User: I have a nanobody and its target, an endonuclease from Bacteria candidate phyla, possibly just one domain of it.

Target: MYYVYILRSGSNNKYYIGYTSDLNQRIKSHNSGRNKSTKVGIPWKVVHNEQFEDKKSAWLREKQIKDYKGGEAFKKLINGGVA

Starting nanobody: EVQLLESGGGLVQAGDSLRLSCAASGRTFSIQLEGWFRQAPGKEREFVAAILSGGTITYYADSVKGRFTISRDNAKNTVYLQMNSLKPEDTAIYYCAAAREYYPDLVSKASEYDYWGQGTQVTVSS

This is the structural model for those sequences.
Amino acid sequence: MYYVYILRSGSNNKYYIGYTSDLNQRIKSHNSGRNKSTKVGIPWKVVHNEQFEDKKSAWLREKQIKDYKGGEAFKKLINGGVA
Amino acid sequence: EVQLLESGGGLVQAGDSLRLSCAASGRTFSIQLEGWFRQAPGKEREFVAAILSGGTITYYADSVKGRFTISRDNAKNTVYLQMNSLKPEDTAIYYCAAAREYYPDLVSKASEYDYWGQGTQVTVSS
């Protein structure tokens, strides 16, 4: 099982998009300062996640969400999905 | 504007099983985390179990691990708590709760949850 996730920083309000096979461990890693790209934004809240059975589907979805570049499609996701 | 409605409480004997339901309505698309808390007379509300909106990641209090199972029916917007091998110390009002966003380390904290049900009584006699 793979997860695509969106985090929001409690300190600078920026967003981080990633994917993982272990959501809890990955978010704990972000919040413990072990990832350079997210260290300055600690603490991070989970604001969205999607499940996938395979890694390729999760990777493609992560890329798609990153390609929204914070636009309207992205805003729809973080407001609770398709709508 | 999420509404949560618990059902399935009652009086049972020690060793019995009981299944609680929590039906969600309203803006349920924003919910990322759902859980159960319980409060015994004279005690603070304590965490029981939680489940992510995807339905596969779960959390349990140590006191219920192995006996209780949380699950979710996404089509019905309903979360279940299957309680097996009930003990008198499980006697409490059980509350369903939901959160729009969460810190993973804080899923056991009542302050993390935005919406609450009215509670359903579970009484386990010896």

How does it sit?

Expert: Structures and outcomes here are computed, with each mutation's effect read from a prediction of the complex, so real binding is unknown. Numbering is sequential along each chain, not an antibody scheme.

CDR3 lies along a target strand. Its E101 forms salt bridges with target R8 and K45, Y102 pairs backbones with target V46, Y103 rests on target P43, W44 and K45, and P104 meets target I27 and V46. In CDR2, T56 hydrogen-bonds to target Y3 and Q51, I57 contacts target Y3 and L23, and Y59 bonds to target N24. In CDR1, F29 covers target G80, and Q32 leans on target V47 and H48.

User: Each round mutates the best nanobody so far, the incumbent. What does S30A/E101K do?

Expert: It ranks lower than the start, and the nanobody cannot be placed reliably. S30 only grazes target G80, but E101 pairs with target R8 and K45, which would probably repel lysine.

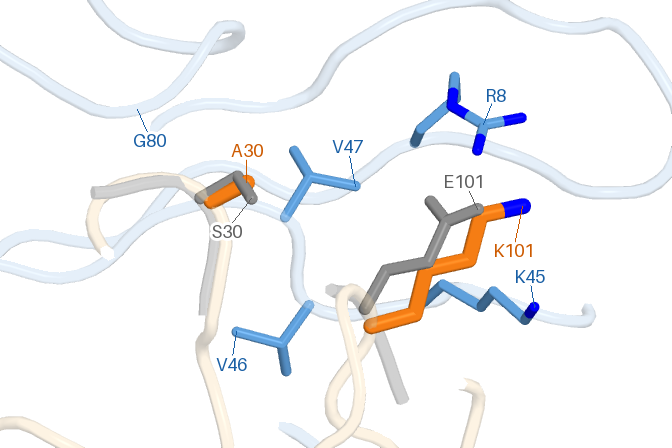
S30A/E101K overlaid on the earlier pose near target R8, K45 and G80, with old side chains gray, new ones orange and target residues blue. Here and below, any dashes link polar atoms that lie close in one sampled model; the discussion ignores those that don't recur across predictions.

User: And L52R/E101R?

Expert: Predicted affinity falls, with the pose again uncertain. L52 hardly reaches target L23, while arginine at 101 would bring positive charge to an already positive patch.

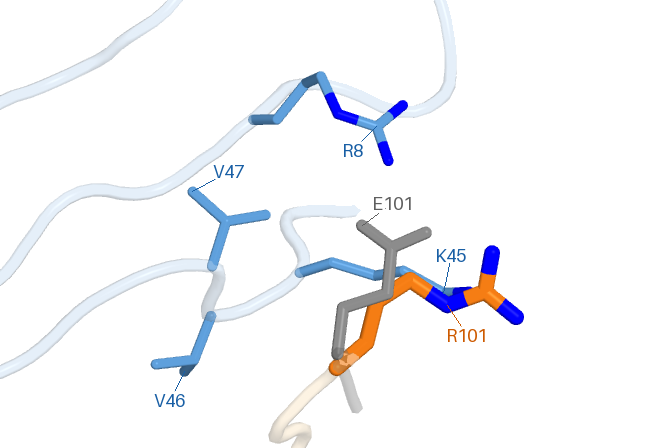
E101R overlaid on the earlier pose, by target R8 and K45.

User: What about G54R/Y102N?

Expert: The modelled interaction gets weaker, and no clear pose emerges. G54 skims target Q51. Asparagine could keep Y102's backbone bond to target V46, but offers less surface against that valine.

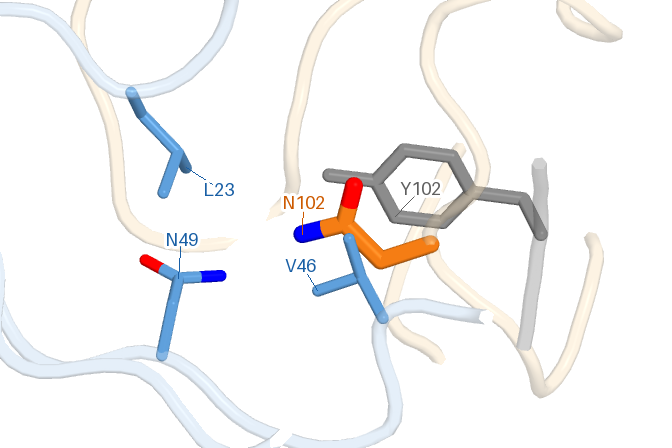
Y102N overlaid on the earlier pose, by target L23, V46 and N49.

User: S30T/Y102D?

Expert: This is computed to be unfavorable, leaving the placement unresolved. S30T is conservative and peripheral, so the likelier cause is a charge replacing the ring beside hydrophobic target V46.

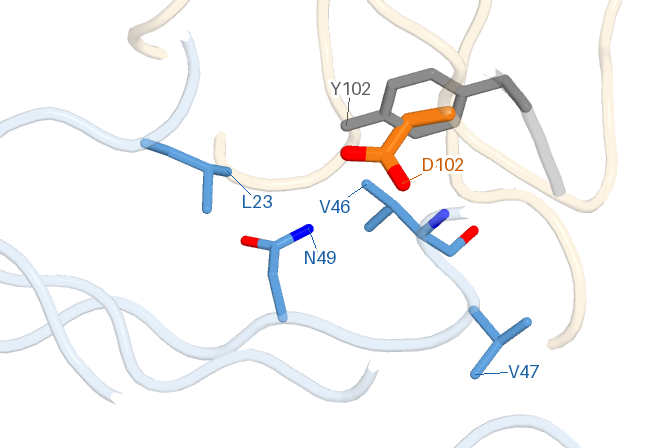
Y102D overlaid on the earlier pose, by target L23 and V46.

User: How does E101Y/E112G fare?

Expert: It ranks lower, without a dependable pose. Both lost acids lie near target K45, though E112 only brushes it, and tyrosine cannot replace E101's salt bridges.

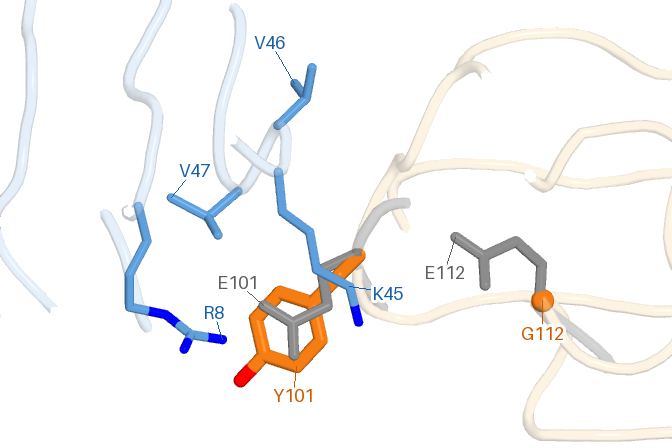
E101Y/E112G overlaid on the earlier pose, by target R8 and K45.

User: G55N/E101I?

Expert: The pair is expected to reduce affinity, and the docking becomes uncertain. G55 sits at the fringe of target Q51. Isoleucine at 101 might still contact target V47, but leaves the nearby positive charges unpartnered.

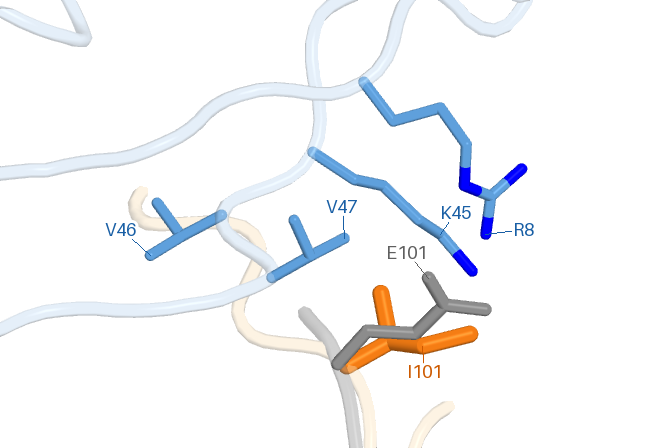
E101I overlaid on the earlier pose, by target R8, K45 and V47.

User: What happens with S30A/I57G?

Expert: Predicted affinity drops, and no pose is trustworthy. Glycine removes the side chain lying against target Y3 and L23, plausibly leaving a gap, though S30A may contribute.

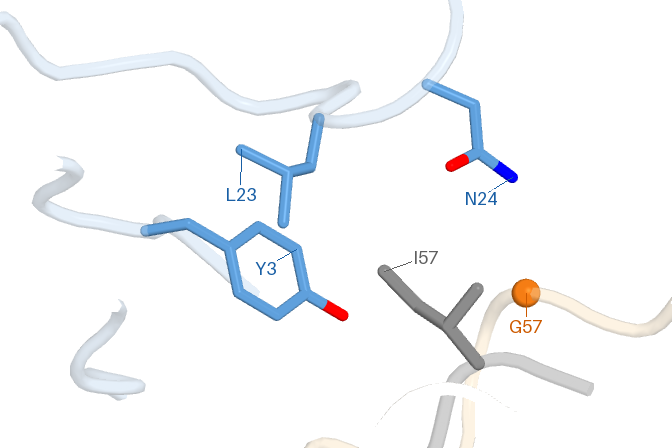
I57G beside target Y3, L23 and N24.

User: L52H/E101L?

Expert: It ranks lower, also with no settled pose. L52 has little contact to lose. Positive, aromatic and aliphatic replacements for E101 all accompany losses, suggesting the missing acid matters, although each has a companion mutation.

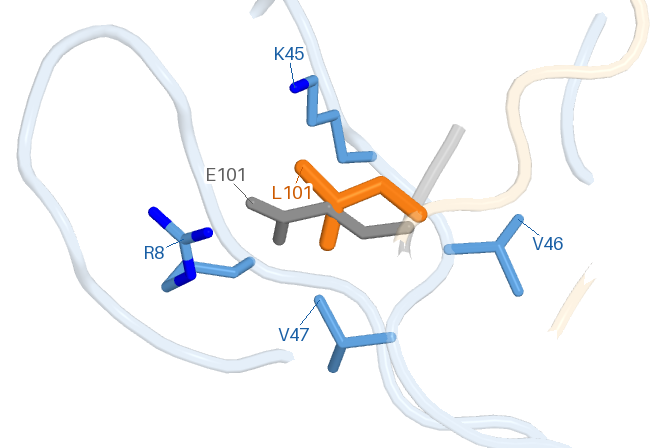
E101L overlaid on the earlier pose, by target R8 and K45.

User: And F29L/Y102L?

Expert: The modelled interaction weakens, and the placement is doubtful. The nanobody gives up rings against target G80 and V46. Leucine stays hydrophobic, so shape may matter at either site.

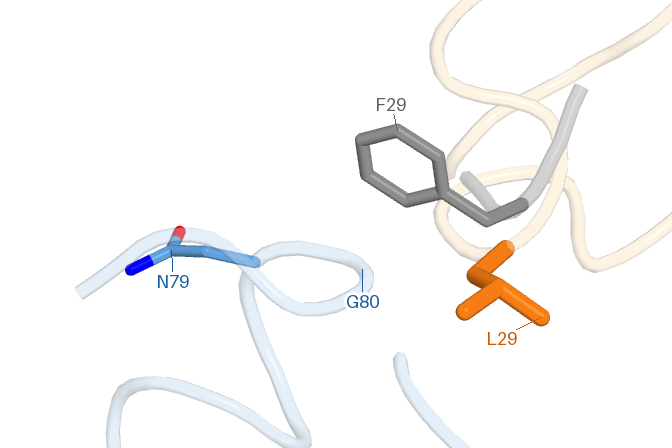
F29L beside target N79 and G80.

User: G54E/Y59L?

Expert: That is computed to be unfavorable, with no reliable pose. Leucine cannot make Y59's hydrogen bond to target N24, and glutamate adds bulk and charge near target Q51. Either could be responsible.

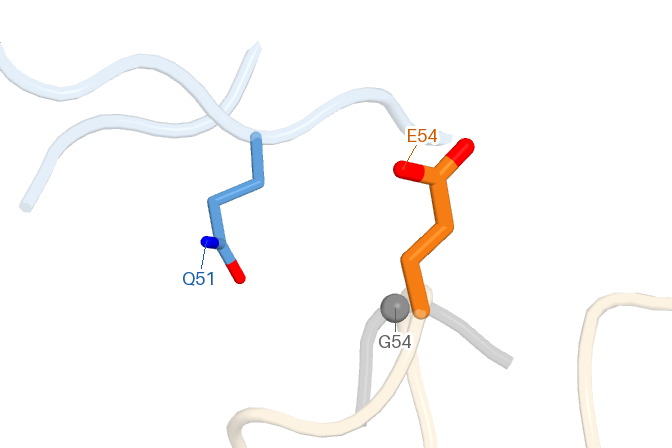
G54E beside target Q51.

User: What does Q32N/Y103D do?

Expert: Predicted affinity rises sharply, making this the incumbent. N32 trades glutamine's packing on target V47 and H48 for a hydrogen bond to V47's backbone. D103 leaves target P43, W44 and K45 and bonds to target N31 on the helix. P104 gains contact with target N24, and E112 takes over E101's salt bridge to target K45. Shorter polar side chains may let the loops seat better, but neither mutation is isolated.

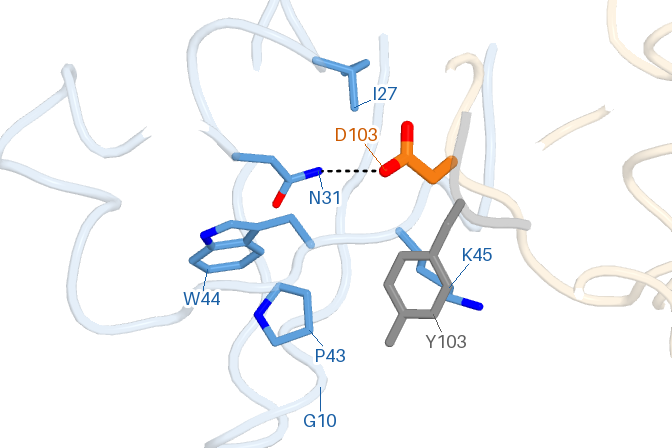
Y103D beside target N31, P43, W44 and K45.

User: Y102I/D103L?

Expert: It ranks far below the new incumbent, and the pose becomes unreliable. In the incumbent, Y102 also hydrogen-bonds to target N49, and D103 to target N31. Aliphatic side chains can supply neither bond.

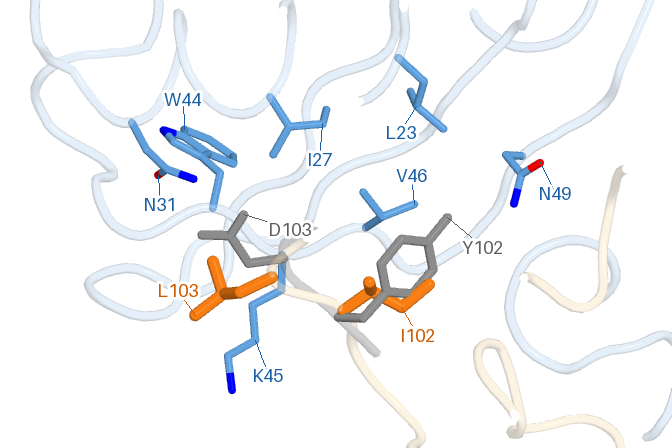
Y102I/D103L beside target N31, V46 and N49.

User: How about I57S/Y102S?

Expert: This is expected to reduce affinity greatly, with no convincing pose. Serines probably cannot fill the space I57 occupies at target Y3 and L23, or Y102 at target V46.

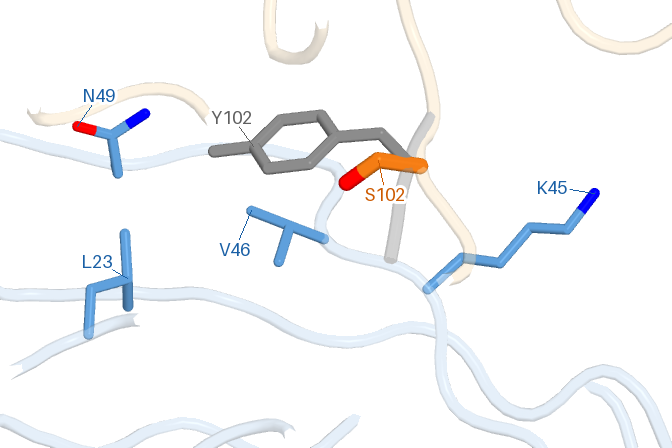
Y102S beside target L23, V46 and N49.

User: T56L/D105W?

Expert: The modelled interaction gets weaker. L56 touches target Q51 but loses threonine's hydrogen bonds to it. W105 keeps aspartate's contact with target K28 and adds packing and a backbone bond at target N24. However, I57 leaves target L23 and Y59 stops packing on N24, so the new contacts may displace better ones.

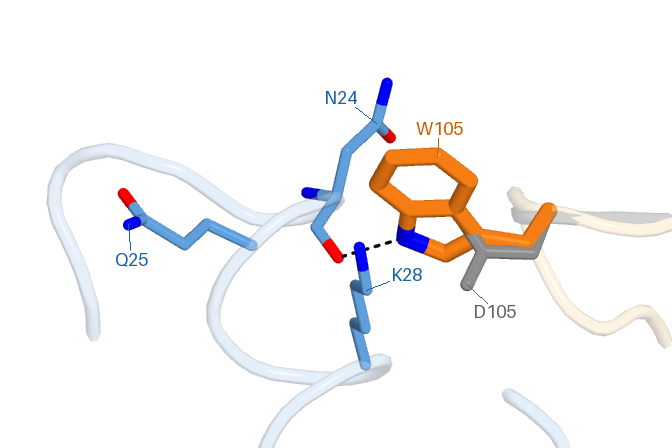
D105W beside target N24, Q25 and K28.

User: And N32L/Y59Q?

Expert: It ranks higher and becomes the incumbent. L32 exchanges the bond to target V47's backbone for packing on target V46, V47 and H48, a largely nonpolar patch that should suit leucine. Q59 makes no consistent contact, but Y102 now bonds to target N24 in Y59's place. D105 gains a salt bridge with target K28, while D103 loses its bond to target N31.

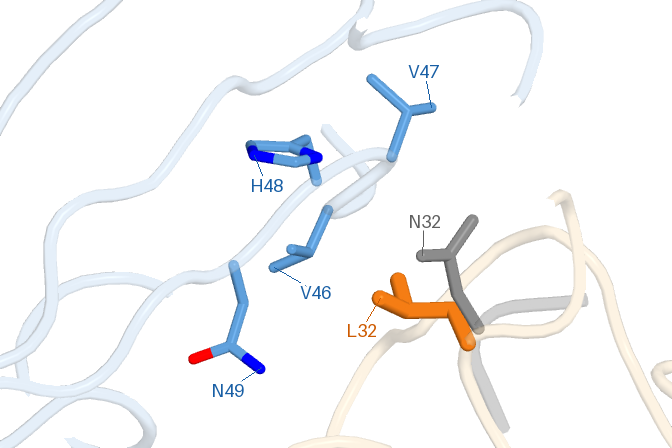
N32L beside target V46, V47 and H48.

User: What about L32N/G55A?

Expert: Predicted affinity falls. N32 regains its bond to target V47's backbone but gives up leucine's packing, and A55 only grazes target N49 and Q51. Y102 loses its bond to target N24, and P104 and D105 stop packing on target K28. With the previous round, this suggests leucine fits 32 better.

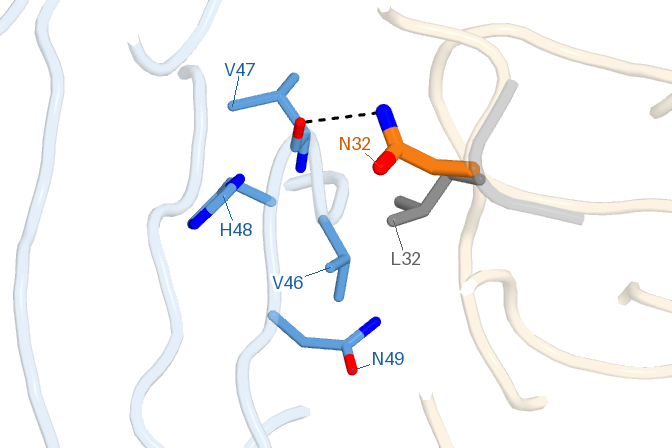
L32N beside target V46, V47 and H48.

User: G55A/Q59Y?

Expert: The pair is expected to enhance affinity, and it becomes the incumbent. Where glycine scarcely met target Q51, alanine now nestles against it and target Y3. Y59 recovers its packing and bond at target N24. Y102 switches back to target N49, D103 regains target N31, and T56 swaps its bond to target Y3 for a backbone bond with Q51. G55A also appears in the previous round's loss, so any benefit may depend on its neighbours.

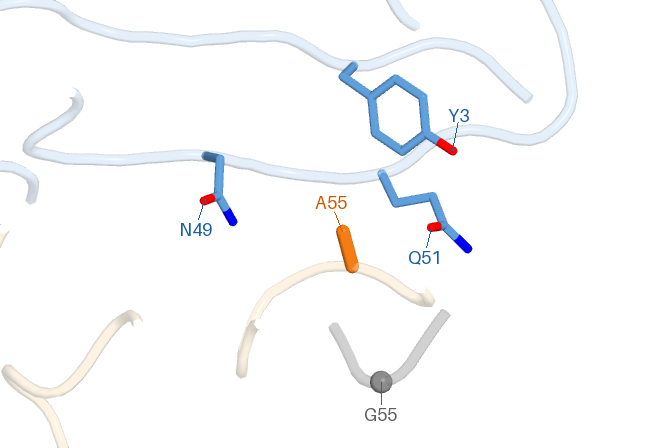
G55A beside target Y3, N49 and Q51, with the old binder overlaid on the new pose.

User: G54L/Y59H?

Expert: The modelled interaction gets much weaker. L54, like glycine, only skirts the target near N49 and Q51, while H59 loses tyrosine's bond and nearly all contact with target N24. A55 slips off target Q51, and the Y102 and D103 bonds to target N49 and N31 disappear. Since Q59 is tolerated earlier, losing tyrosine may not explain so large a drop; leucine could be distorting the CDR2 turn.

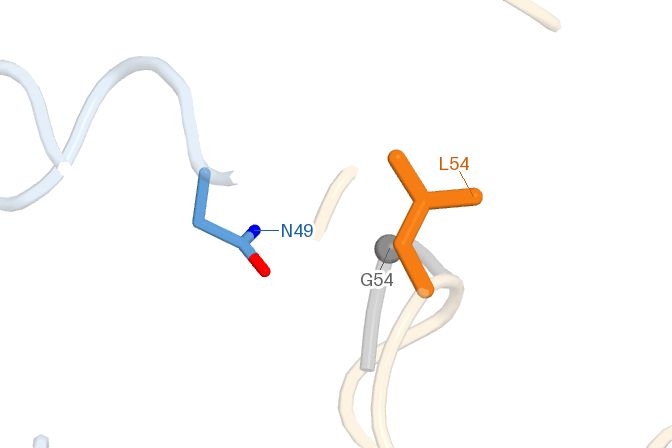
G54L beside target N49.

User: Which design comes out best overall?

Expert: The one from the G55A/Q59Y round. It differs from the start by Q32L/G55A/Y103D, ranks far higher, and has a confidently predicted interface.

Final nanobody: EVQLLESGGGLVQAGDSLRLSCAASGRTFSILLEGWFRQAPGKEREFVAAILSGATITYYADSVKGRFTISRDNAKNTVYLQMNSLKPEDTAIYYCAAAREYDPDLVSKASEYDYWGQGTQVTVSS

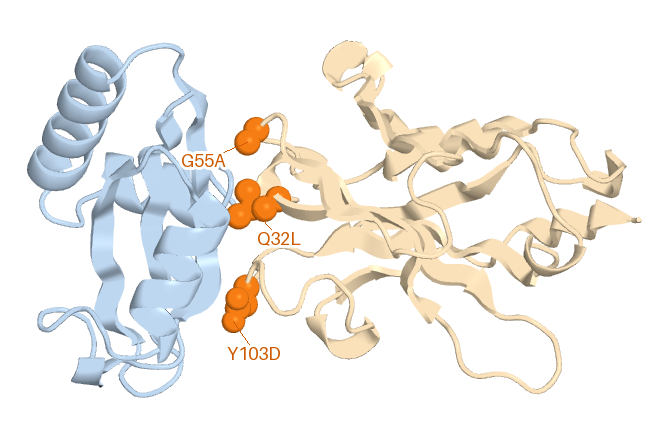
The final complex, target pale blue and nanobody pale orange, with side chains that differ from the start as orange spheres.

User: So what does this target want from a binder?

Expert: The predictions favor a CDR3 anchored on the target's strand, with Y102 pairing backbones with target V46 and bonding to target N49. They favor acids at 101 and 112, facing target R8 and K45, and aspartate at 103, reaching target N31. P104 and D105 rest on the helix carrying target N24, I27 and K28.

Around that core, they favor leucine at 32 against target V47 and H48, phenylalanine at 29 over target G80, and alanine at 55 and isoleucine at 57 against target Y3. Threonine at 56 supplies hydrogen bonds to target Q51, and tyrosine at 59 bonds to target N24, though it is not indispensable.

They disfavor removing the acid at 101, replacing Y102, shrinking I57 or enlarging G54. Because the mutations all come in pairs, these preferences are inferences, best supported at 101 and 102, where many different replacements all rank lower.